# A nanobody against an HTH lysR-type domain-containing protein

The target was an HTH lysR-type domain-containing protein from Eubacteriales.

Target sequence: MENNLKVKIRIHLFTNSKCYGPGIQEVLEKVDTFGSLRSAAADMNMAYSKAWKMVKTCEESLGFKLLISSTGGKNGGGAHLTDEARMFMEAYNQYCCEVIAFSEKLLEKKFGFYKNN

Starting nanobody, numbered sequentially along the chain: QVQLAETGGGLVQPGGARTLSCAASESIGIPYAMGWYRQAPGKPRELVAEIFIGGDTKYGDSLKGRFTISRDNAANTVNLQMNNLAPEDTALYYCNARGLRFAKEYEYWGQGTQVTVSS

Predicted structure:
Amino acid sequence: MENNLKVKIRIHLFTNSKCYGPGIQEVLEKVDTFGSLRSAAADMNMAYSKAWKMVKTCEESLGFKLLISSTGGKNGGGAHLTDEARMFMEAYNQYCCEVIAFSEKLLEKKFGFYKNN
Amino acid sequence: QVQLAETGGGLVQPGGARTLSCAASESIGIPYAMGWYRQAPGKPRELVAEIFIGGDTKYGDSLKGRFTISRDNAANTVNLQMNNLAPEDTALYYCNARGLRFAKEYEYWGQGTQVTVSS
Repeated sequence: MENNLKVKIRIHLFTNSKCYGPGIQEVLEKVDTFGSLRSAAADMNMAYSKAWKMVKTCEESLGFKLLISSTGGKNGGGAHLTDEARMFMEAYNQYCCEVIAFSEKLLEKKFGFYKNN
Repeated sequence: QVQLAETGGGLVQPGGARTLSCAASESIGIPYAMGWYRQAPGKPRELVAEIFIGGDTKYGDSLKGRFTISRDNAANTVNLQMNNLAPEDTALYYCNARGLRFAKEYEYWGQGTQVTVSS
């Protein structure tokens, strides 16, 4: 059995306070998938009120809306991502991917002496 | 639902060449790393080549510069050009992709494509 070094990286973006990280990214991607914040929160085993507060706090920190609610739903209606949200989510995902790719290359350079052939 | 689709395997004569191709589903986005691994009967799976979203590559030690990996991020594909093939290269070749979905790292494997170099 070989012990392989691995790296985990979690990235949080800040304005004057922490405003965007893996949690809000997951919420937004699941809203896009399921069409509602309630369903996204349920899939994350998160209270709906907590997910709502996360989104609103993030919107306040970023200065633009992330979600648009659908009208008329009896059980909380649907939600859709704004164009701004889609741009930010894509940029965040790509940023994280590039950081992780670089970090793996650097891990091998700096820690290649560890039992990893 | 197929996340990675491999093509290009088959029978080849010693000294021959072959290109393996793997297409990643649009649903998984552009992985930060794609690559090829191989497994010969009775041997552990080993890295053949890996290419990162920024273009950096990594090759297995035993390949002697005979293999070249490339990727097309727009087409979400990775290709492995294999030259001067020998019977020792006979193996099941697996496409591998690592990326982020729902802010969590994922890893997918293809079903594998057989490359057989006749002796």

Every structure and every shift in binding came from computer prediction, with nothing measured at the bench.

## The helix around target Ile100

The first mutant combined p.Tyr32Met in CDR1 with p.Leu100Tyr in CDR3, and it scored far below the starting design. Binder Tyr32 and Leu100 had both rested on target Cys97 and Ile100, with the leucine also reaching Cys96. The mutant could not be placed reliably, so we can only infer that the new shapes suited this nonpolar patch poorly. The starting design remained the incumbent.

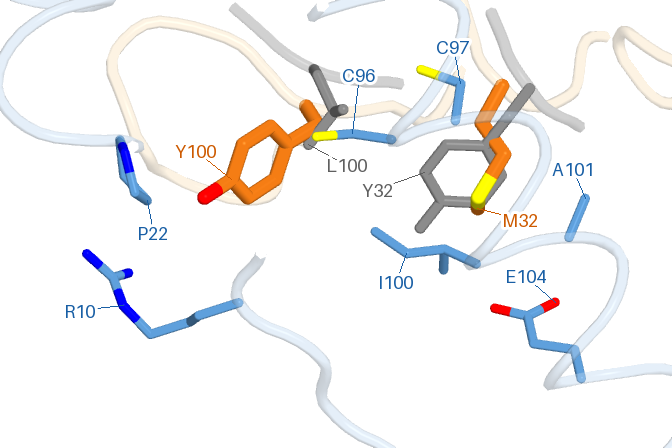
The changes p.Tyr32Met and p.Leu100Tyr near target Cys96, Cys97 and Ile100, with old side chains gray, new ones orange and target residues blue. Throughout, dashed lines are the polar contacts of just the one model drawn; the text counts only contacts that most of the models share.

With p.Ile30Lys, p.Phe52Lys and p.Phe102Trp, computed binding went down. In CDR1, position 30 lost its faint touch on target Cys97. In CDR3, Trp102 kept phenylalanine's contacts with target Glu29 and Lys30 and added Glu26. In CDR2, Lys52 still met target Ala101 and formed a salt bridge to Glu104, but the binder's Glu50 now lay near that same acid. Repulsion may have offset the gains.

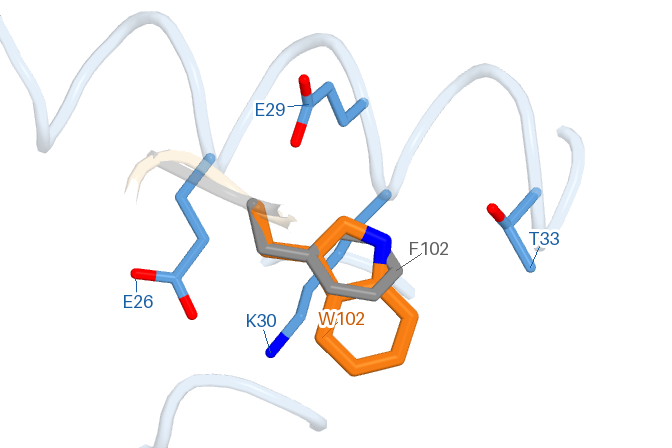
The p.Phe102Trp change beside target Glu26, Glu29, Lys30 and Thr33.

Pairing p.Phe52Lys with p.Ala103Ser was strongly disfavored by the calculation. The binder's Phe52 had lain against target Ala101, and its Ala103, in CDR3, against target Pro22 and Gln25. No dependable complex emerged. A hydroxyl may have been awkward where a methyl group had fitted, although the serine was not tested alone.

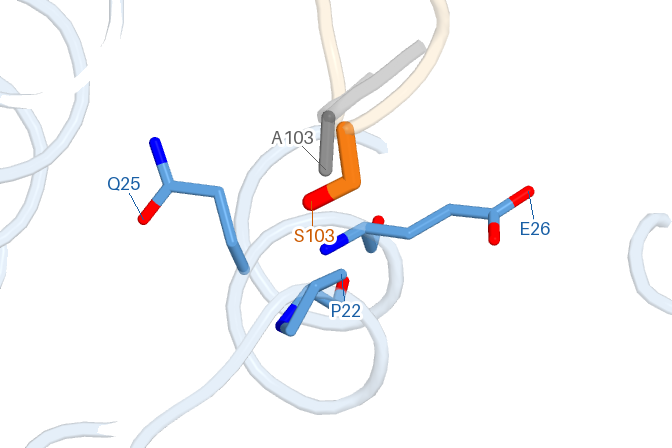
The p.Ala103Ser change, laid onto the earlier design's pose, near target Pro22, Gln25 and Glu26.

Next, p.Tyr32Phe, p.Asp56Thr and p.Lys104His were together predicted to weaken binding. Binder Phe32 preserved the packing on target Cys97 and Ile100. Thr56 in CDR2 still touched target Lys105 but lost the salt bridge, and His104 in CDR3 replaced a salt bridge to target Glu26 with a hydrogen bond. The missing charge pairs offered a plausible explanation.

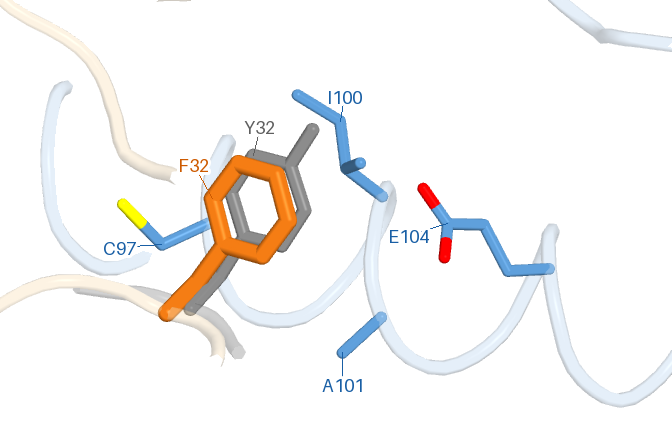
The p.Tyr32Phe change among target Cys97, Ile100, Ala101 and Glu104.

Under p.Ile30Phe, p.Arg98Lys and p.Glu105Gly, the modelled interface deteriorated sharply. Binder Ile30 had only grazed target Cys97, while in CDR3, Arg98 had paired with target Glu104 and Glu105 had leaned on target Ile100. The new contacts were too uncertain to read. Lysine's shorter reach or glycine's flexibility could have unsettled the loop.

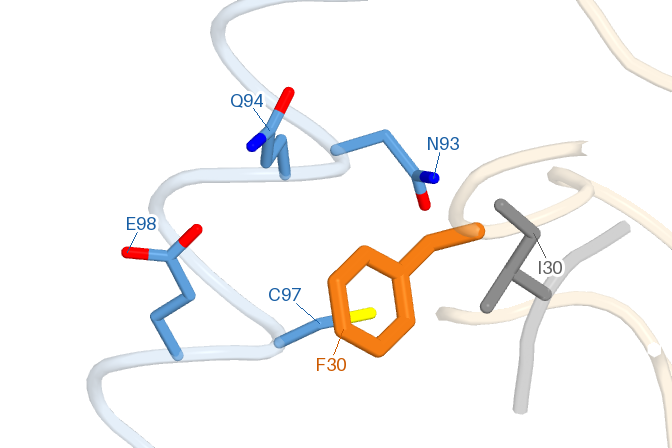
The p.Ile30Phe change near target Asn93, Gln94, Cys97 and Glu98.

## Target Lys105 and the loop at Val7 to Ile9

A mutant carrying p.Ile30Lys, p.Gly54Asp and p.Phe102Trp scored above the starting design and became the incumbent. In CDR2, Gly54 had lacked a stable partner, whereas Asp54 formed a salt bridge with target Lys105. Binder Trp102 again added target Glu26, and binder Lys30 just brushed target Cys97. The binder's Tyr32 took over the contact with target Ala101 from Phe52 and gained a hydrogen bond to target Glu104.

The second mutant had shared two of these changes, so the difference lay in taking Asp54 instead of Lys52. The new charge pair was a likely contributor.

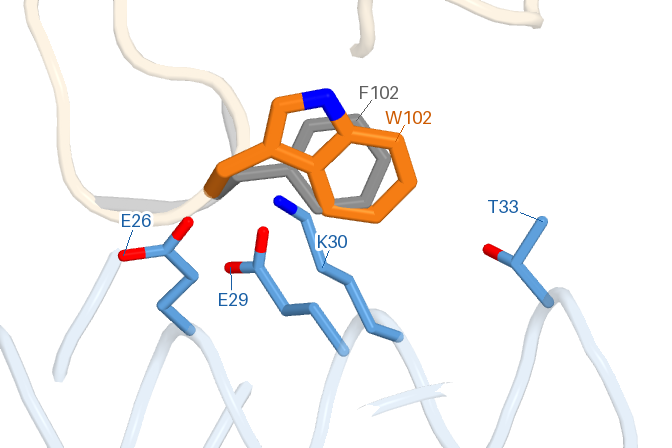
The p.Phe102Trp change with target Glu26, Glu29, Lys30 and Thr33.

On that background, p.Asp56Trp and p.Glu105Tyr were predicted to strengthen binding, and both were carried forward. Binder Trp56 gave up a salt bridge to target Lys105 but spread across Glu104, Lys105 and Glu108, whose side chains have nonpolar stems that can support a ring. Binder Tyr105 kept the contact with target Ile100, added Lys8 and hydrogen-bonded to the backbone of Ile9. It also removed a negative charge from beside target Glu104. Broader packing and less repulsion may both have helped.

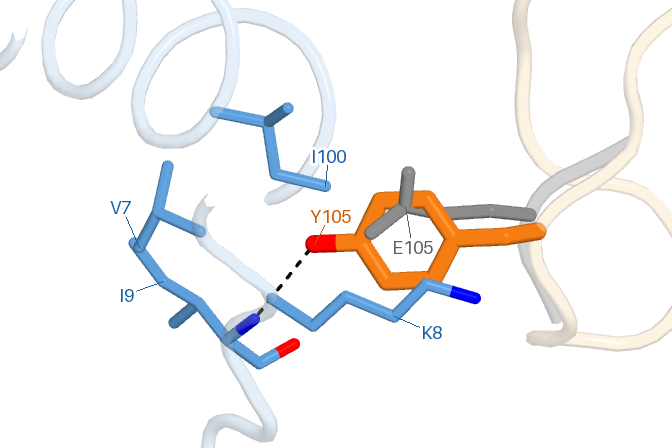
The p.Glu105Tyr change beside target Val7, Lys8, Ile9 and Ile100.

Computed binding fell steeply with p.Ala103Pro, p.Lys104Arg and p.Tyr105Asn. In the incumbent, this stretch of CDR3 had touched target Pro22 and Gln25, paired with Glu26 and reached the loop at Lys8 and Ile9. The mutant had no trustworthy placement. Proline might have distorted the backbone, and asparagine might have been too short to reach the target loop.

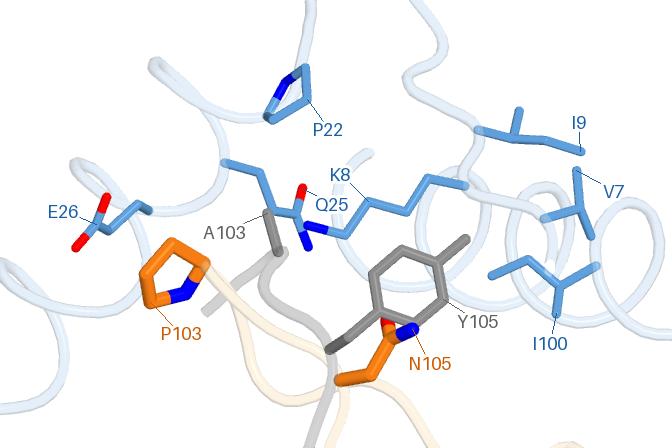
The changes p.Ala103Pro and p.Tyr105Asn near target Lys8, Ile9, Pro22 and Gln25.

The combination of p.Tyr32Thr, p.Asp54Ser and p.Tyr105Trp scored far below the incumbent. It removed the ring that had covered target Cys97 and Ile100 and the charge that had met target Lys105, while putting a bulkier ring where tyrosine had bonded to target Ile9. With the binding geometry unresolved, any of these could have been responsible.

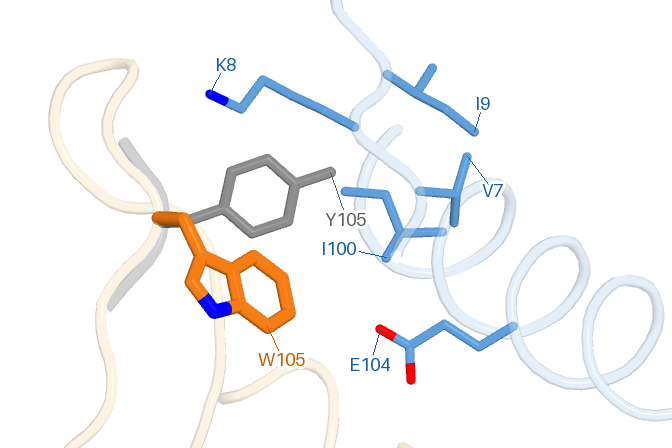
The p.Tyr105Trp change near target Lys8, Ile9, Ile100 and Glu104.

## CDR3 between target Glu104 and Pro22

With p.Lys58Arg, p.Arg98Gly and p.Ala103Met, the modelled interface deteriorated. Arg58 in CDR2 kept lysine's salt bridge to target Glu108, though not its packing, and binder Gly98 lost the bridge to target Glu104. Binder Met103 reached beyond target Pro22 and Gln25 to Tyr92, yet binder Leu100 came away from target Cys96 and Cys97. The added contact apparently did not repay those losses.

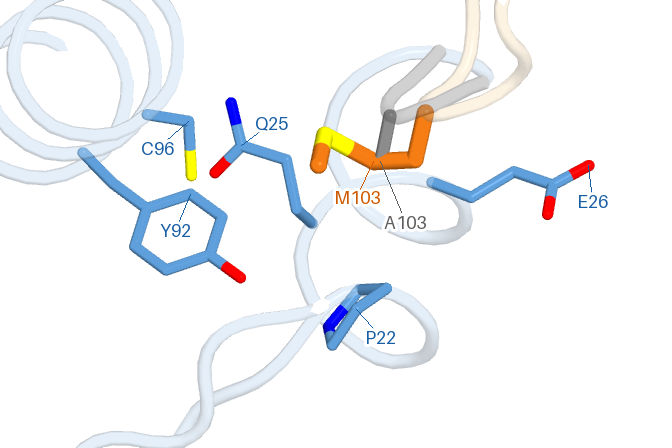
The p.Ala103Met change among target Pro22, Gln25, Tyr92 and Cys96.

Then came p.Tyr32Ile, p.Arg98His and p.Tyr105Trp, which the calculation heavily disfavored. The original side chains had engaged target Cys97, Ile100, Glu104 and the loop at Ile9, but their replacements could not be located with confidence. Histidine, shorter and mostly uncharged, was probably a poor substitute in arginine's salt bridge, although the other changes may have mattered as much.

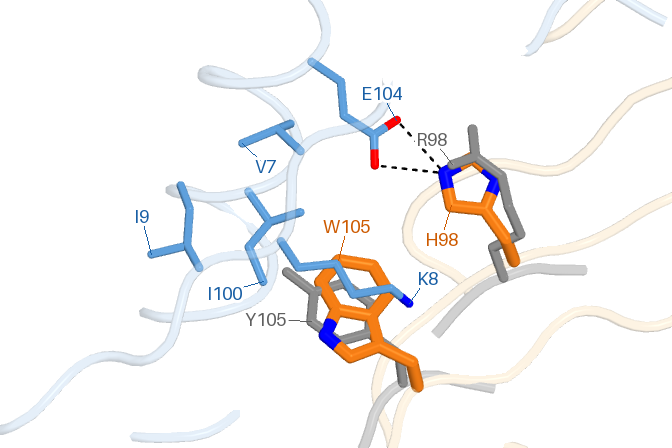
The changes p.Tyr105Trp and p.Arg98His near target Lys8, Ile9, Ile100 and Glu104.

Together, p.Arg98Trp, p.Ala103Thr and p.Tyr105Arg were predicted to weaken binding greatly. The binder lost its charged partner for target Glu104, gained a branched side chain where alanine had met target Pro22, and shed the ring that had lain on target Lys8 and Ile100. No credible arrangement was found to tell these effects apart.

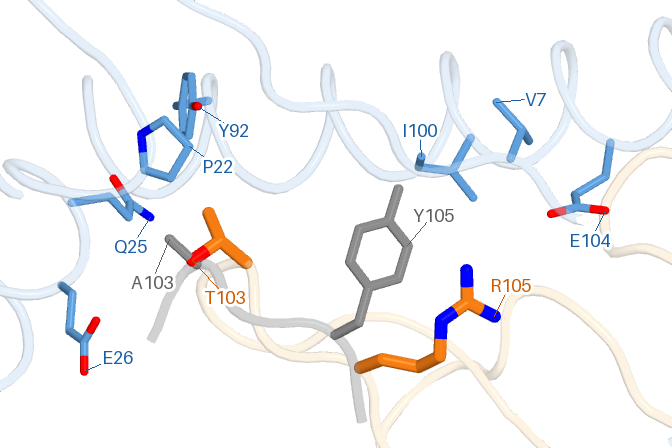
The changes p.Ala103Thr and p.Tyr105Arg near target Pro22, Gln25, Ile100 and Glu104.

The mutant with p.Phe52Lys, p.Tyr105Gln and p.Tyr106Arg was favored by the calculation and took over as incumbent. Binder Lys52 kept phenylalanine's packing on target Ala101 and Glu104 and added a salt bridge to the latter. Binder Gln105 retained target Lys8 and Ile100, and now hydrogen-bonded to the backbone of Val7 as well as Ile9, a role suited to an amide that can both donate and accept. Position 106 in CDR3 made no lasting contact before or after.

There were apparent costs: binder Glu50 sat near target Glu104, binder Trp56 left that residue, and binder Lys104 lost its bridge to target Glu26. Lys52 had also appeared in two disfavored mutants, so either its value depended on its neighbors or the other changes supplied the gain.

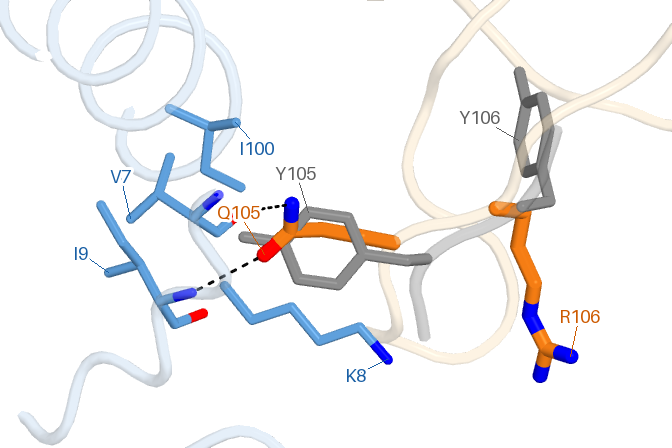
The changes p.Tyr105Gln and p.Tyr106Arg with target Val7, Lys8, Ile9 and Ile100.

## The helix around target Glu29

After p.Trp102Glu and p.Gln105Tyr, computed binding dropped far below the new incumbent's. Binder Trp102 had covered target Glu26, Glu29, Lys30 and Thr33, and binder Gln105 had bonded to the target loop. The mutant's position was uncertain. Since Tyr105 had been accommodated earlier, suspicion fell mainly on trading a broad ring for an acid beside target glutamates.

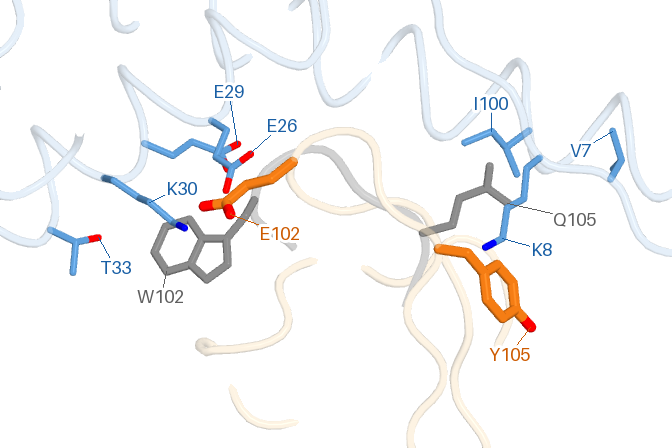
The changes p.Gln105Tyr and p.Trp102Glu, laid onto the earlier design's pose, near target Lys8, Glu26, Glu29 and Ile100.

The changes p.Tyr32Phe, p.Arg98Lys and p.Ala103Leu made the modelled interface deteriorate severely, leaving no reliable contacts to inspect. Binder Ala103 had nestled against target Pro22 and Gln25, with a backbone hydrogen bond to Glu29, and leucine may have crowded that spot. The subtler changes facing target Cys97 and Glu104 could also have contributed.

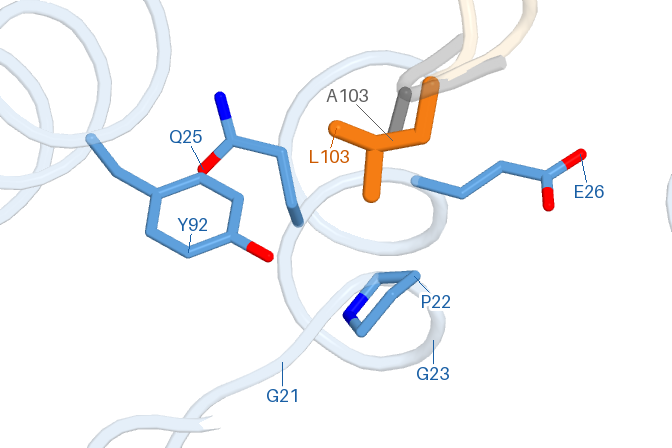
The p.Ala103Leu change near target Pro22, Gln25, Glu26 and Tyr92.

A mutant bearing p.Ile53Val, p.Asp54Gln and p.Trp102His was strongly disfavored by the calculation. Ile53 in CDR2 had only skimmed target Gln94 and Ala101. Losing the charge opposite target Lys105 and shrinking the ring over target Glu29 therefore seemed likelier causes, though no convincing complex was available to confirm it.

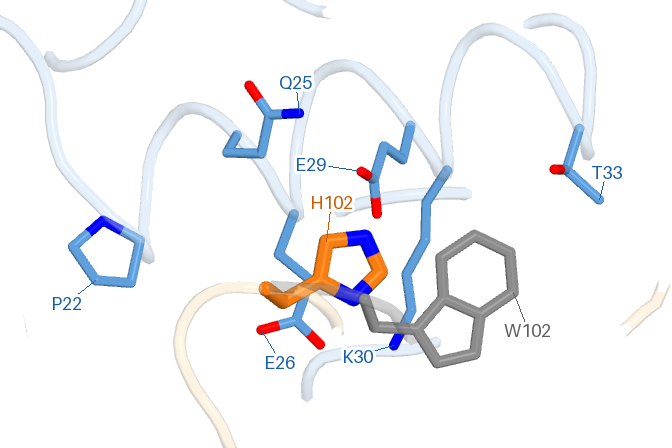
The p.Trp102His change, laid onto the earlier design's pose, beside target Glu26, Glu29, Lys30 and Thr33.

## The whole interface

The best design carried p.Ile30Lys, p.Phe52Lys, p.Gly54Asp, p.Asp56Trp, p.Phe102Trp, p.Glu105Gln and p.Tyr106Arg. It scored far above the start, and its interface was predicted with confidence.

Final sequence: QVQLAETGGGLVQPGGARTLSCAASESIGKPYAMGWYRQAPGKPRELVAEIKIDGWTKYGDSLKGRFTISRDNAANTVNLQMNNLAPEDTALYYCNARGLRWAKQREYWGQGTQVTVSS

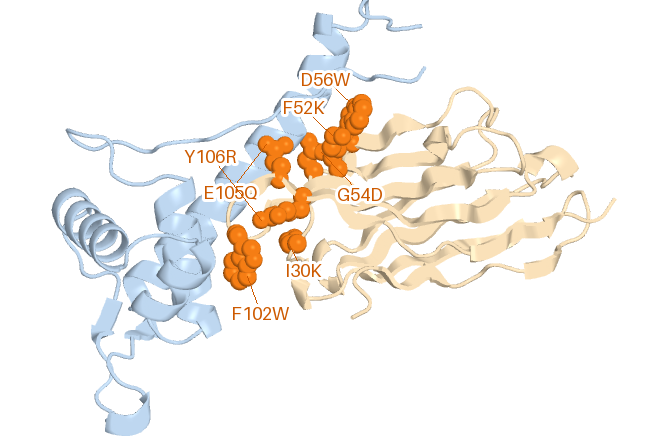
The whole final complex, with the target pale blue, the binder pale orange and side chains that differ from the start as orange spheres.

What did this target want? Changes always came in groups, so the lessons for single positions remained inferences. The predictions favored a nonpolar center, with binder Tyr32 and Leu100 over target Cys97 and Ile100. Farther along that helix they favored complementary charges: binder Lys52 and Arg98 for target Glu104, binder Asp54 for target Lys105, and binder Lys58 for target Glu108, with the binder's Trp56 adding packing.

In CDR3, the predictions favored a broad aromatic at 102, a small alanine at 103, and a neutral side chain at 105 able to hydrogen-bond to the target loop's backbone, as glutamine and tyrosine did. Every mutant that replaced binder Tyr32, Arg98 or Ala103 was disfavored, even when the replacement was conservative. Those were the changes to avoid, along with neutralizing binder Asp54 or putting an acid or a small ring at 102.